Mutating a Minibinder Against a Helical, Arginine-Rich Protein Surface

The surface covered by the binder in this example is mostly helical. One part, near the start of the target chain, is lined with small and greasy side chains; the other, further along the chain, is rich in arginine. The target is the hemerythrin-like domain-containing protein from Yinghuangia, and the binder is a minibinder of 82 residues. Nothing here was measured in a laboratory: the structures are computer models, and each effect was called from a structure prediction model's own score for the interface.

Target sequence: MEDVMATAEIRAIVESAARHADIDKALAEVQRKVAVDGGGARVGEAVGDLAAVLRADADHECRRIYPAVRRNVTGGCQLVAHGLRAHSYLSRCLDELAACPPHAPQYGTLLGNLRVAFRDHRSDHEERLFVRLRGACRGERRRSPSGQAGIPAPRAA

Starting binder sequence: SSDSDIDARIDKMSDEELEKAFSETYRQIVELNKENNGDDNSMKSALLKEFKSEEELREFAKSLDSSTRRILLKLVVYIVDQ

Structure prediction before any mutation:
């Protein structure tokens, strides 16, 4: 009757959060390499590793998360559109960083911009989008005998 | 409701408290699944097929970073409330 959140959706959310933690580690590694290596080849390698995990996260979210959000969450298409714009912006920040020599004076600002953009993306998903998906799949609109006369019933919350 | 209150409590748990919470929540799901309750039995049953023992869930949770572990617990706790 109501769509039941399958174990697959639970697994996809947990995997997405774990990927976000890996991206934070990759960001920290770039920052660390800049501090110890300056403009060396190991900074470039760390940026390449970061690019790979960012790209994999975007692919996972598009394939495993966003379809469930569009299907189950009120306003889900708008939440997905916001996520896709964040993916595009992260890609641009990454391109700017990758094109910048690590010893250039603006490198720290570019890395900071990327770090903030990812933090906002992670927070948007882990603190809002996943919470909304959890609530929609749980069927929260049926939790209370909330059919009080004259008051619009909350749909999922 | 207390959904945000529960989430906030989970966010404040120590690693040791998280481990106990996974164990306690798993046991609750086992007991509720035996009662064969209506609409939510398939979610509880699906979790028990994925994690065949309390130890399996605890070990999986331990393999996750702290932030992800808390997200998992929030999902598992919500299965109890179904």
């Amino acid at each position: 009757m109501e769509d039941v959140m399958a174990t697959a959706e639970i697994r996809a959310i947990v995997e997405s959060a774990a990927r976000h933690a890996d991206i934070d580690k990759a960001l920290a590694e770039v920052q660390r390499k800049v501090a110890v290596d300056g403009g060396g080849a190991r900074v470039g390698e760390a940026v390449g590793d970061l690019a790979a995990v960012l790209r994999a996260d975007a692919d996972h979210e598009c394939r495993r998360i966003y379809p469930a959000v569009r299907r189950n969450v009120t306003g889900g298409c708008q939440l997905v559109a916001h996520g896709l714009r964040a993916h595009s912006y992260l890609s641009r920040c990454l391109d700017e960083l990758a094109a910048c020599p690590p010893h250039a004076p603006q490198y720290g600002t570019l890395l900071g911009n990327l770090r903030v953009a990812f933090r906002d993306h992670r927070s948007d998903h882990e603190e809002r989008l996943f919470v909304r998906l959890r609530g929609a799949c749980r069927g929260e609109r049926r939790r209370s005998p909330s059919g009080q006369a004259g008051i619009p019933a909350p749909r999922a919350a | 409701s207390s959904d945000s209150d529960i989430d906030a409590r989970i966010d404040k748990m120590s690693d040791e408290e998280l481990e106990k919470a996974f164990s306690e929540t798993y046991r609750q799901i086992v007991e509720l699944n035996k009662e064969n309750n209506g609409d939510d039995n398939s979610m509880k049953s699906a979790l028990l097929k994925e994690f065949k023992s309390e130890e399996e869930l605890r070990e999986f949770a331990k393999s996750l970073d702290s932030s992800t572990r808390r997200i998992l617990l929030k999902l598992v706790v919500y299965i109890v409330d179904q």

In the greasy part, the target presented Ile10, Ile13, Val14, Ala17, Ala18 and Ala21, with Arg11 on the same stretch. The binder met it with Phe60, Leu64, Thr68, Leu72 and Leu75, while its Glu50 formed a salt bridge with the target's Arg11. In the arginine-rich part, the binder's Asp3 and Asp7 formed salt bridges with the target's Arg138 and Arg134, and its Tyr78 packed against both arginines. The starting design served as the first template. Each mutant below was compared with the template of the moment, which was replaced only when a mutant was predicted to be better.

1. The first mutant carried K74F, in the binder's last helix, and Q82N, at its C-terminal end. It is expected to be a weaker binder than the template. Lys74 had made only slight contact with the target's Arg134, while Gln82 had rested against Arg138. In the mutant, neither new side chain could be placed reliably against the target. Asparagine is shorter than glutamine and may reach Arg138 less well, but the two mutations were made together and their effects cannot be separated. The template stayed as it was.

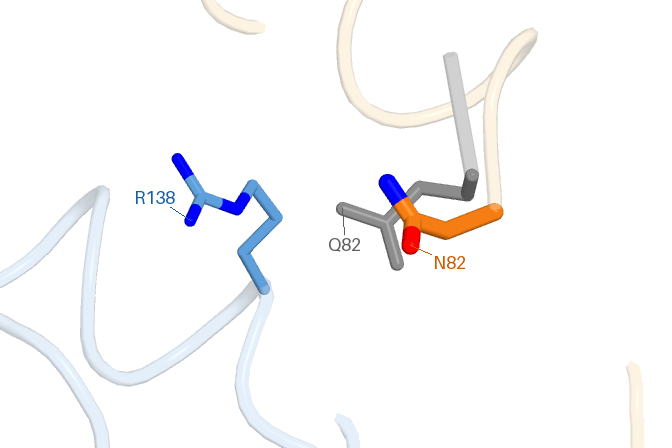
Close-up of Q82N, with the old side chain in gray, the new one in orange and the target's Arg138 in blue. Each close-up shows one of several predicted models, with close polar atoms joined by dashes; some don't hold up in repeat predictions, and the text doesn't count them.

2. Y78F changed a residue of the last helix that lay over the target's arginines. Predicted affinity increased greatly. Tyr78 had packed on Arg134 and Arg138, and Phe78 packed on the same two residues, although the binder as a whole settled into a somewhat different position. The mutation removed only a hydroxyl group, so a plausible inference is that this spot favors a fully nonpolar ring over one carrying a polar group. Y78F was carried forward into the new template.

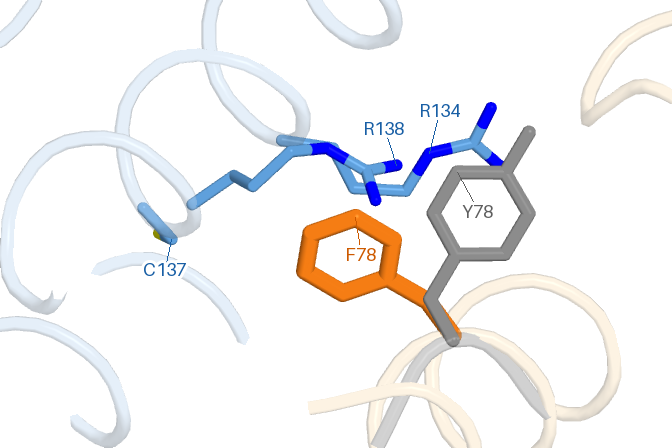
Close-up of Y78F, with the old binder laid onto the new pose and the target's Arg134, Cys137 and Arg138 shown.

3. The next mutant combined M43K, in the third helix, with T68V, in the last. It is expected to be a stronger binder than the template. Met43 had packed on the target's Ala6; Lys43 kept that contact, and its side chain added a hydrogen bond to the backbone of Cys137. Thr68 had packed on Val14, Ala17 and Ala18 and hydrogen-bonded to the backbone of both alanines. Val68 gave up those hydrogen bonds and the contact with Val14, but still packed on the two alanines. The binder also shifted, bringing Glu50 against Thr7 and Phe78 against Gly135. Valine, being nonpolar, may suit the alanine surface, yet the gain belongs to the pair and cannot be assigned to either mutation. Both entered the template.

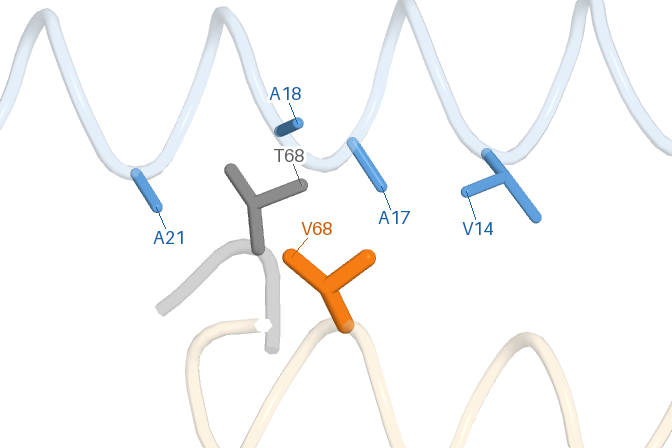
Close-up of T68V, with the target's Val14, Ala17, Ala18 and Ala21 shown.

4. I10M altered the binder's first helix. Predicted affinity was far lower. The binder's Ile10 had packed on the target's Ile151, near the end of the target chain, whereas Met10 held no lasting contact with the target, and the binder moved. Both side chains are nonpolar, so greasiness alone does not account for the loss; the different shape and greater flexibility of methionine may. The template kept Ile10.

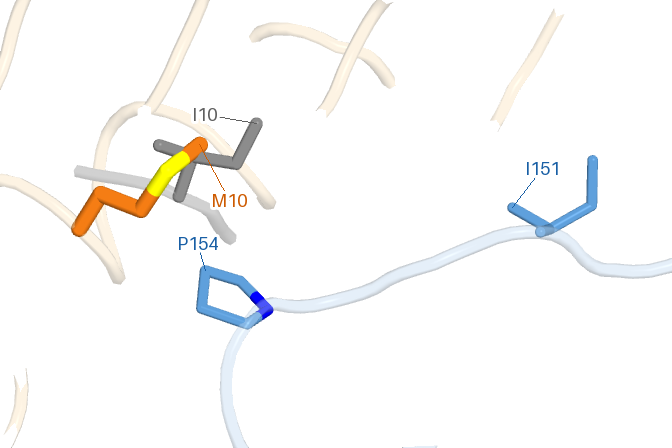
Close-up of I10M, with the target's Ile151 and Pro154 shown.

5. S1H, at the very start of the binder, was paired with F60I, in the fourth helix. The mutant is expected to be a much weaker binder. Residue 1 had no lasting contact with the target either before or after. Phe60 had packed on the target's Val14, and Ile60 did not. The binder shifted as well, and Lys43 lost both Ala6 and its hydrogen bond to Cys137, while Phe78 lost Gly135. Isoleucine lacks the broad ring of phenylalanine, which may explain the lost contact with Val14, though S1H was never tested apart from it. Neither mutation was kept.

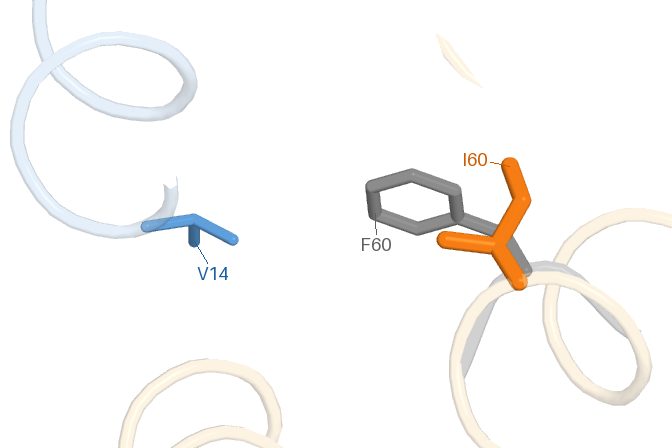
Close-up of F60I, with the target's Val14 shown.

6. N41E and E50D both fell in the third helix. Together they gave a much lower predicted affinity. The side chain of Asn41 had hydrogen-bonded to the backbone of the target's Met1, and the backbone of the same residue to Asp3; Glu41 made neither bond. Asp50 preserved the salt bridge with Arg11 but lost the packing on Thr7. Lys43 also came away from Ala6 and Cys137. One possible reason is that Glu41 placed a negative charge near the target's Asp3, but the share of each mutation remains unknown. The template retained Asn41 and Glu50.

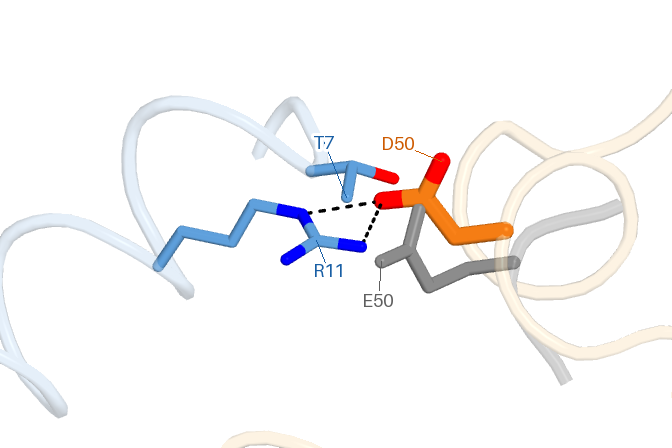
Close-up of E50D, with the target's Thr7 and Arg11 shown.

7. I71Q and D81E were both made in the last helix. The mutant is expected to bind far more weakly than the template. Ile71 had packed on the target's Glu126, probably through the nonpolar part of that side chain, while Asp81 had no lasting contact. With both mutations in place, the model gave no dependable position for either residue at the interface. Replacing a greasy side chain with a polar one at position 71 is the likelier cause, but this is an inference, since the two were not separated. The template was unchanged.

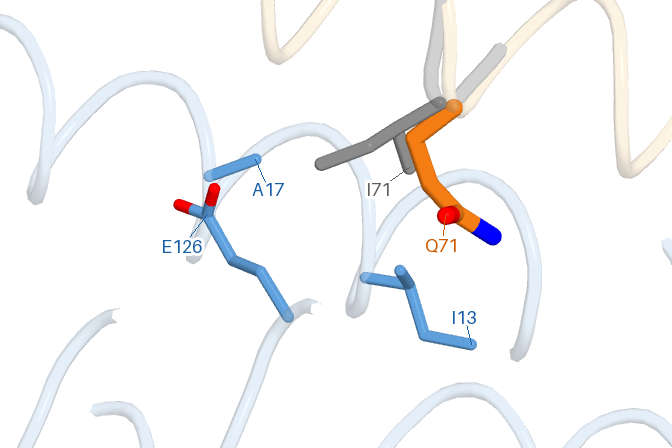
Close-up of I71Q, with the mutant laid onto the earlier design's pose and the target's Ile13, Ala17 and Glu126 shown.

8. Three mutations came together here: N36K and S53T, both in loops, and F60Y, in the fourth helix. Predicted affinity was higher than the template's. Residues 36 and 53 had no lasting contact with the target before or after. Tyr60 kept an aromatic ring but only grazed Val14, on which Phe60 had packed. Elsewhere, after a shift of the binder, Ser42 came to pack on the target's Asp3. These contacts do not clearly explain the gain, and no single mutation can be credited with it. All three joined the template.

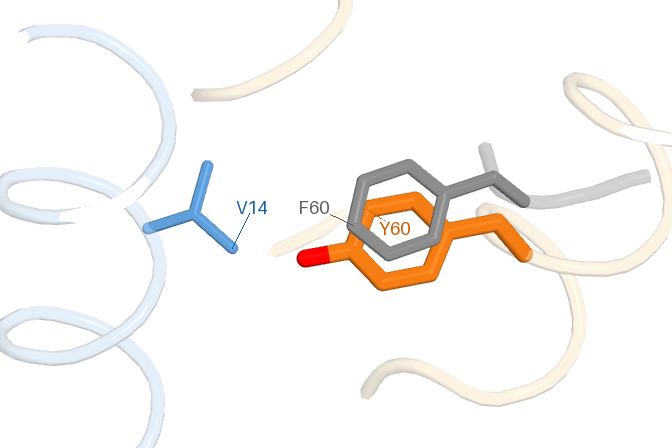
Close-up of F60Y, with the target's Val14 shown.

9. F78W returned to the position over the arginines. The mutant is expected to be a weaker binder. Phe78 had packed on Arg134 and Gly135; Trp78 packed on Arg134, Cys137 and Arg138, but no longer on Gly135. The larger side chain thus touched more residues without any predicted benefit. Tryptophan is bulkier than phenylalanine and carries a polar N–H group, either of which may fit poorly here. Phe78 remained in the template.

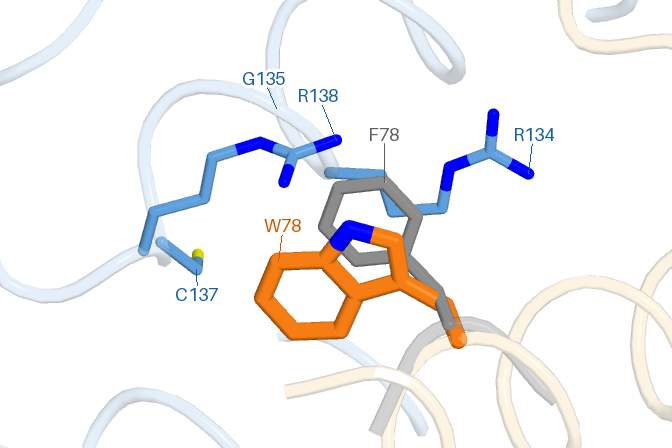
Close-up of F78W, with the target's Arg134, Gly135, Cys137 and Arg138 shown.

10. L47Y changed a residue in the third helix. Predicted affinity decreased sharply. Leucine and tyrosine alike made only slight contact with the target's Thr7, but the surroundings changed. Gln28 gained a hydrogen bond from its side chain to the backbone of Gly150, Glu50 packed on Arg11, and the binder's Ile79 packed on the target's Ile10. In exchange, Ser42 lost Asp3, Lys43 lost Ala6 and Phe78 lost Gly135. Tyrosine brings a hydroxyl group where leucine is wholly nonpolar, which may be unwelcome at this position. Leu47 was retained.

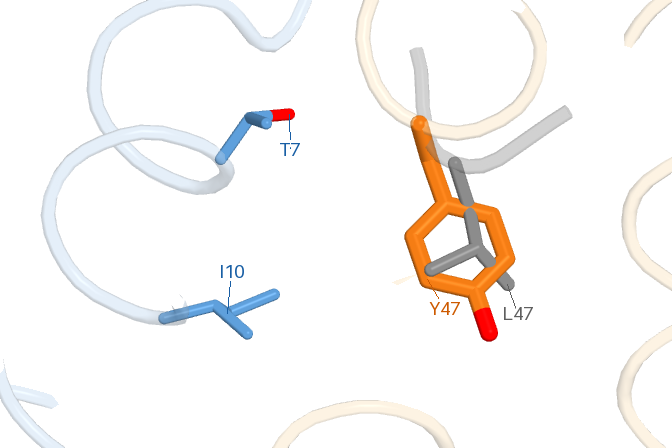
Close-up of L47Y, with the target's Thr7 and Ile10 shown.

11. L47Y appeared again, now with V77A and Q82N. This mutant too is expected to be a much weaker binder than the template. Leu47 had brushed Thr7, Val77 had no lasting contact, and Gln82 had lightly touched Cys137. None of the three replacements could be placed reliably. Since L47Y alone had already cost a great deal of predicted affinity, it may account for much of the loss, and the other two cannot be judged from this result. The template stood.

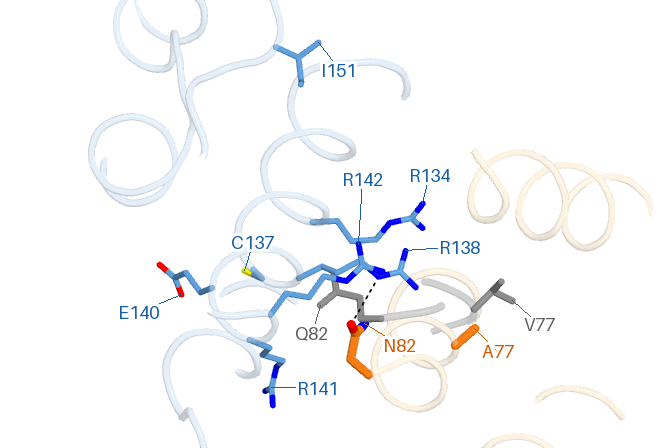
Close-up of Q82N and V77A, with the target's Arg134, Cys137, Arg138, Glu140, Arg141, Arg142 and Ile151 shown.

12. R69K and V77A were combined in the last helix. Predicted affinity was again far lower. Neither Arg69 nor Val77 had held a lasting contact with the target, and the model settled on no trustworthy placement for their replacements. R69K keeps the positive charge and V77A merely trims a nonpolar side chain, so the contacts offer no explanation for so large a drop. Both original residues stayed.

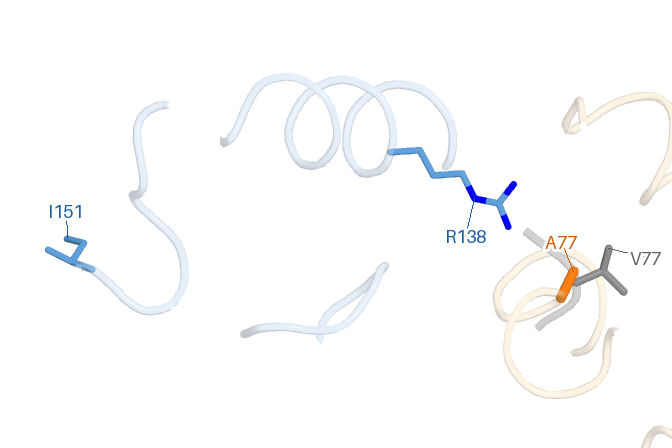
Close-up of V77A, with the target's Arg138 and Ile151 shown.

13. S4A was made in the first helix. Predicted affinity was essentially unchanged. Neither serine nor alanine had a lasting contact with the target, which agrees with the small effect, even though the binder's position shifted somewhat. With no advantage predicted, the template kept Ser4.

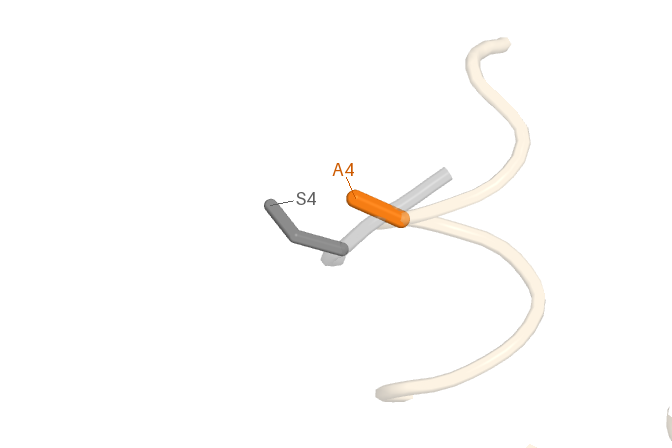
Close-up of S4A, where no target residue lies close enough to be drawn.

14. N33Y lay in the second helix. The mutant is expected to be a weaker binder than the template. Residue 33 had no lasting contact with the target in either form. The binder nevertheless moved, and Ser42 lost its packing on Asp3 and Lys43 its packing on Ala6. The effect may therefore be indirect, but the contacts do not show how the larger tyrosine would cause it. Asn33 was kept.

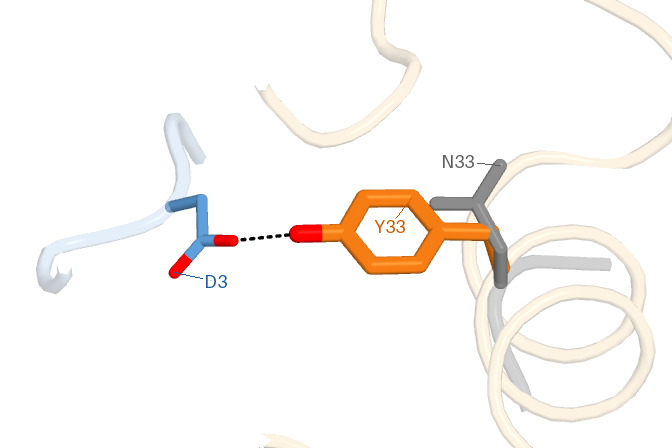
Close-up of N33Y, with the target's Asp3 shown.

15. V68P and F78Q changed two contact residues of the last helix at once. Predicted affinity was lower. Pro68 still packed on Ala17 and Ala18. Gln78 packed on Arg134 and Arg138 and hydrogen-bonded to both the backbone and the side chain of Arg134, but the contact with Gly135 was gone. Glu50 now packed on Arg11 and Tyr60 on Val14, while Asp65 came near the target's Asp22, a like charge. Ser42 and Lys43 lost Asp3 and Ala6. The new hydrogen bonds evidently did not make up for the rest, perhaps because a polar side chain replaced a nonpolar ring at position 78, though V68P may have contributed. The template was not altered.

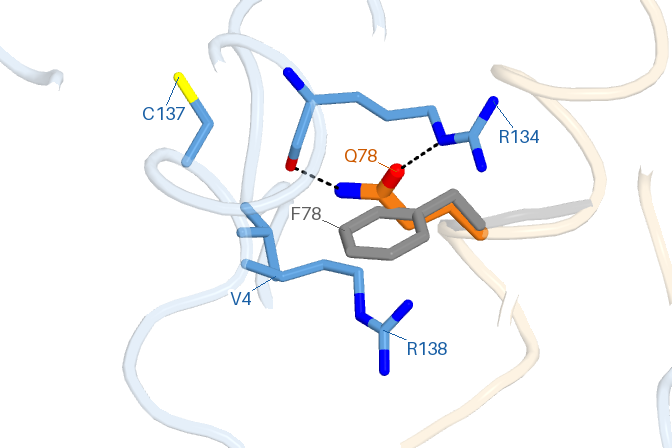
Close-up of F78Q, with the old binder laid onto the new pose and the target's Val4, Arg134, Cys137 and Arg138 shown.

16. A46N, I71M and L75F were introduced together. The mutant is expected to be a far weaker binder, despite richer local contacts. Ala46 had only grazed Asp3 and Thr7; Asn46 packed on Thr7 and hydrogen-bonded to it through its own backbone. Met71 kept Glu126 and added Ile13. Leu75 had packed on Ile10, Ile13 and Arg134, and Phe75 added Met5 and Phe130 to these. Meanwhile Ser42 lost Asp3, Lys43 lost Ala6 and Phe78 lost Gly135. The added bulk may have disturbed the fit elsewhere, but which mutation was responsible cannot be told. None was adopted.

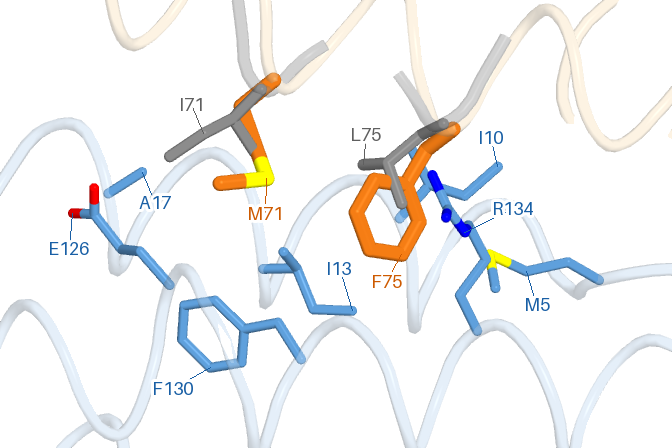
Close-up of L75F and I71M, with the target's Met5, Ile10, Ile13, Ala17, Glu126, Phe130 and Arg134 shown.

17. L47S tested a small polar residue in the third helix. Predicted affinity fell steeply. Serine, like leucine, only skimmed Thr7. The binder's Ile79 gained packing on the target's Ile10, while Ser42 lost Asp3 and Lys43 lost Ala6. As with L47Y, a hydroxyl group had replaced a purely nonpolar side chain, and that shared feature may matter more than size. Leu47 stayed in the template.

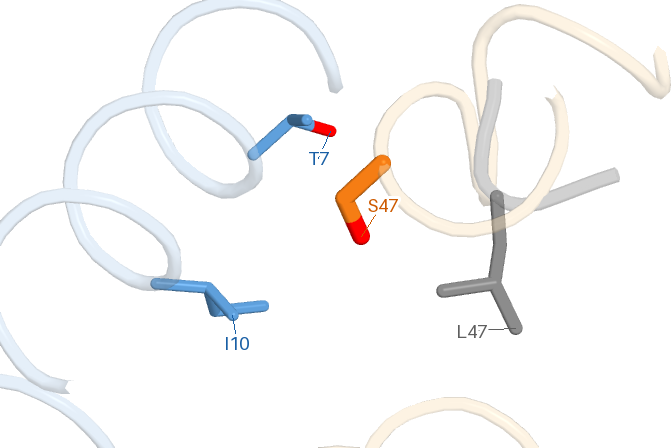
Close-up of L47S, with the old binder laid onto the new pose and the target's Thr7 and Ile10 shown.

The best design overall was therefore the template formed at the eighth mutant. It carried Y78F, M43K, T68V, N36K, S53T and F60Y, and its predicted affinity is far higher than that of the starting design.

Final binder sequence: SSDSDIDARIDKMSDEELEKAFSETYRQIVELNKEKNGDDNSKKSALLKEFKTEEELREYAKSLDSSVRRILLKLVVFIVDQ

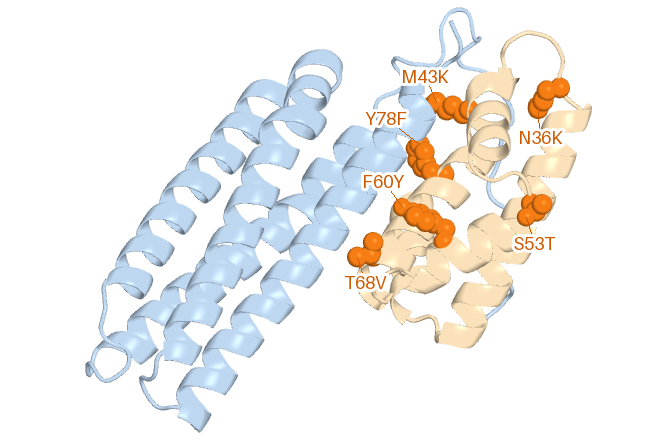
The whole final complex, with the target in pale blue, the binder in pale orange and the side chains that differ from the starting design as orange spheres.

What this target wants from a binder, as far as the predictions show, is a nonpolar helix flanked by well-placed charges. In the final model, Leu64, Val68, Leu72 and Leu75 covered the target's Ile10, Ile13, Val14, Ala17 and Ala18, and Ile71 lay against Glu126. The predictions favor nonpolar side chains here, though extra bulk at 71 and 75 came with a large loss in a combined mutant. Position 78 gave the clearest lesson: phenylalanine was preferred to tyrosine and tryptophan, each tested alone, and to glutamine, tested alongside V68P. Leu47 is best left alone, since tyrosine and serine were each predicted to be costly, and so is the binder's Ile10.

Around this core, acidic side chains suit the basic residues of the target: Asp7 paired with Arg134, Glu50 with Arg11 and Asp65 with Lys25. Lys43, adopted together with T68V, rested on Ala6. An aromatic residue at position 60 seems preferable to isoleucine, but both changes there were tested in company. The predictions advise against adding negative charge near Asp3, with the same reservation, and against counting contacts as a guide, because several mutants gained them and were still expected to bind less well.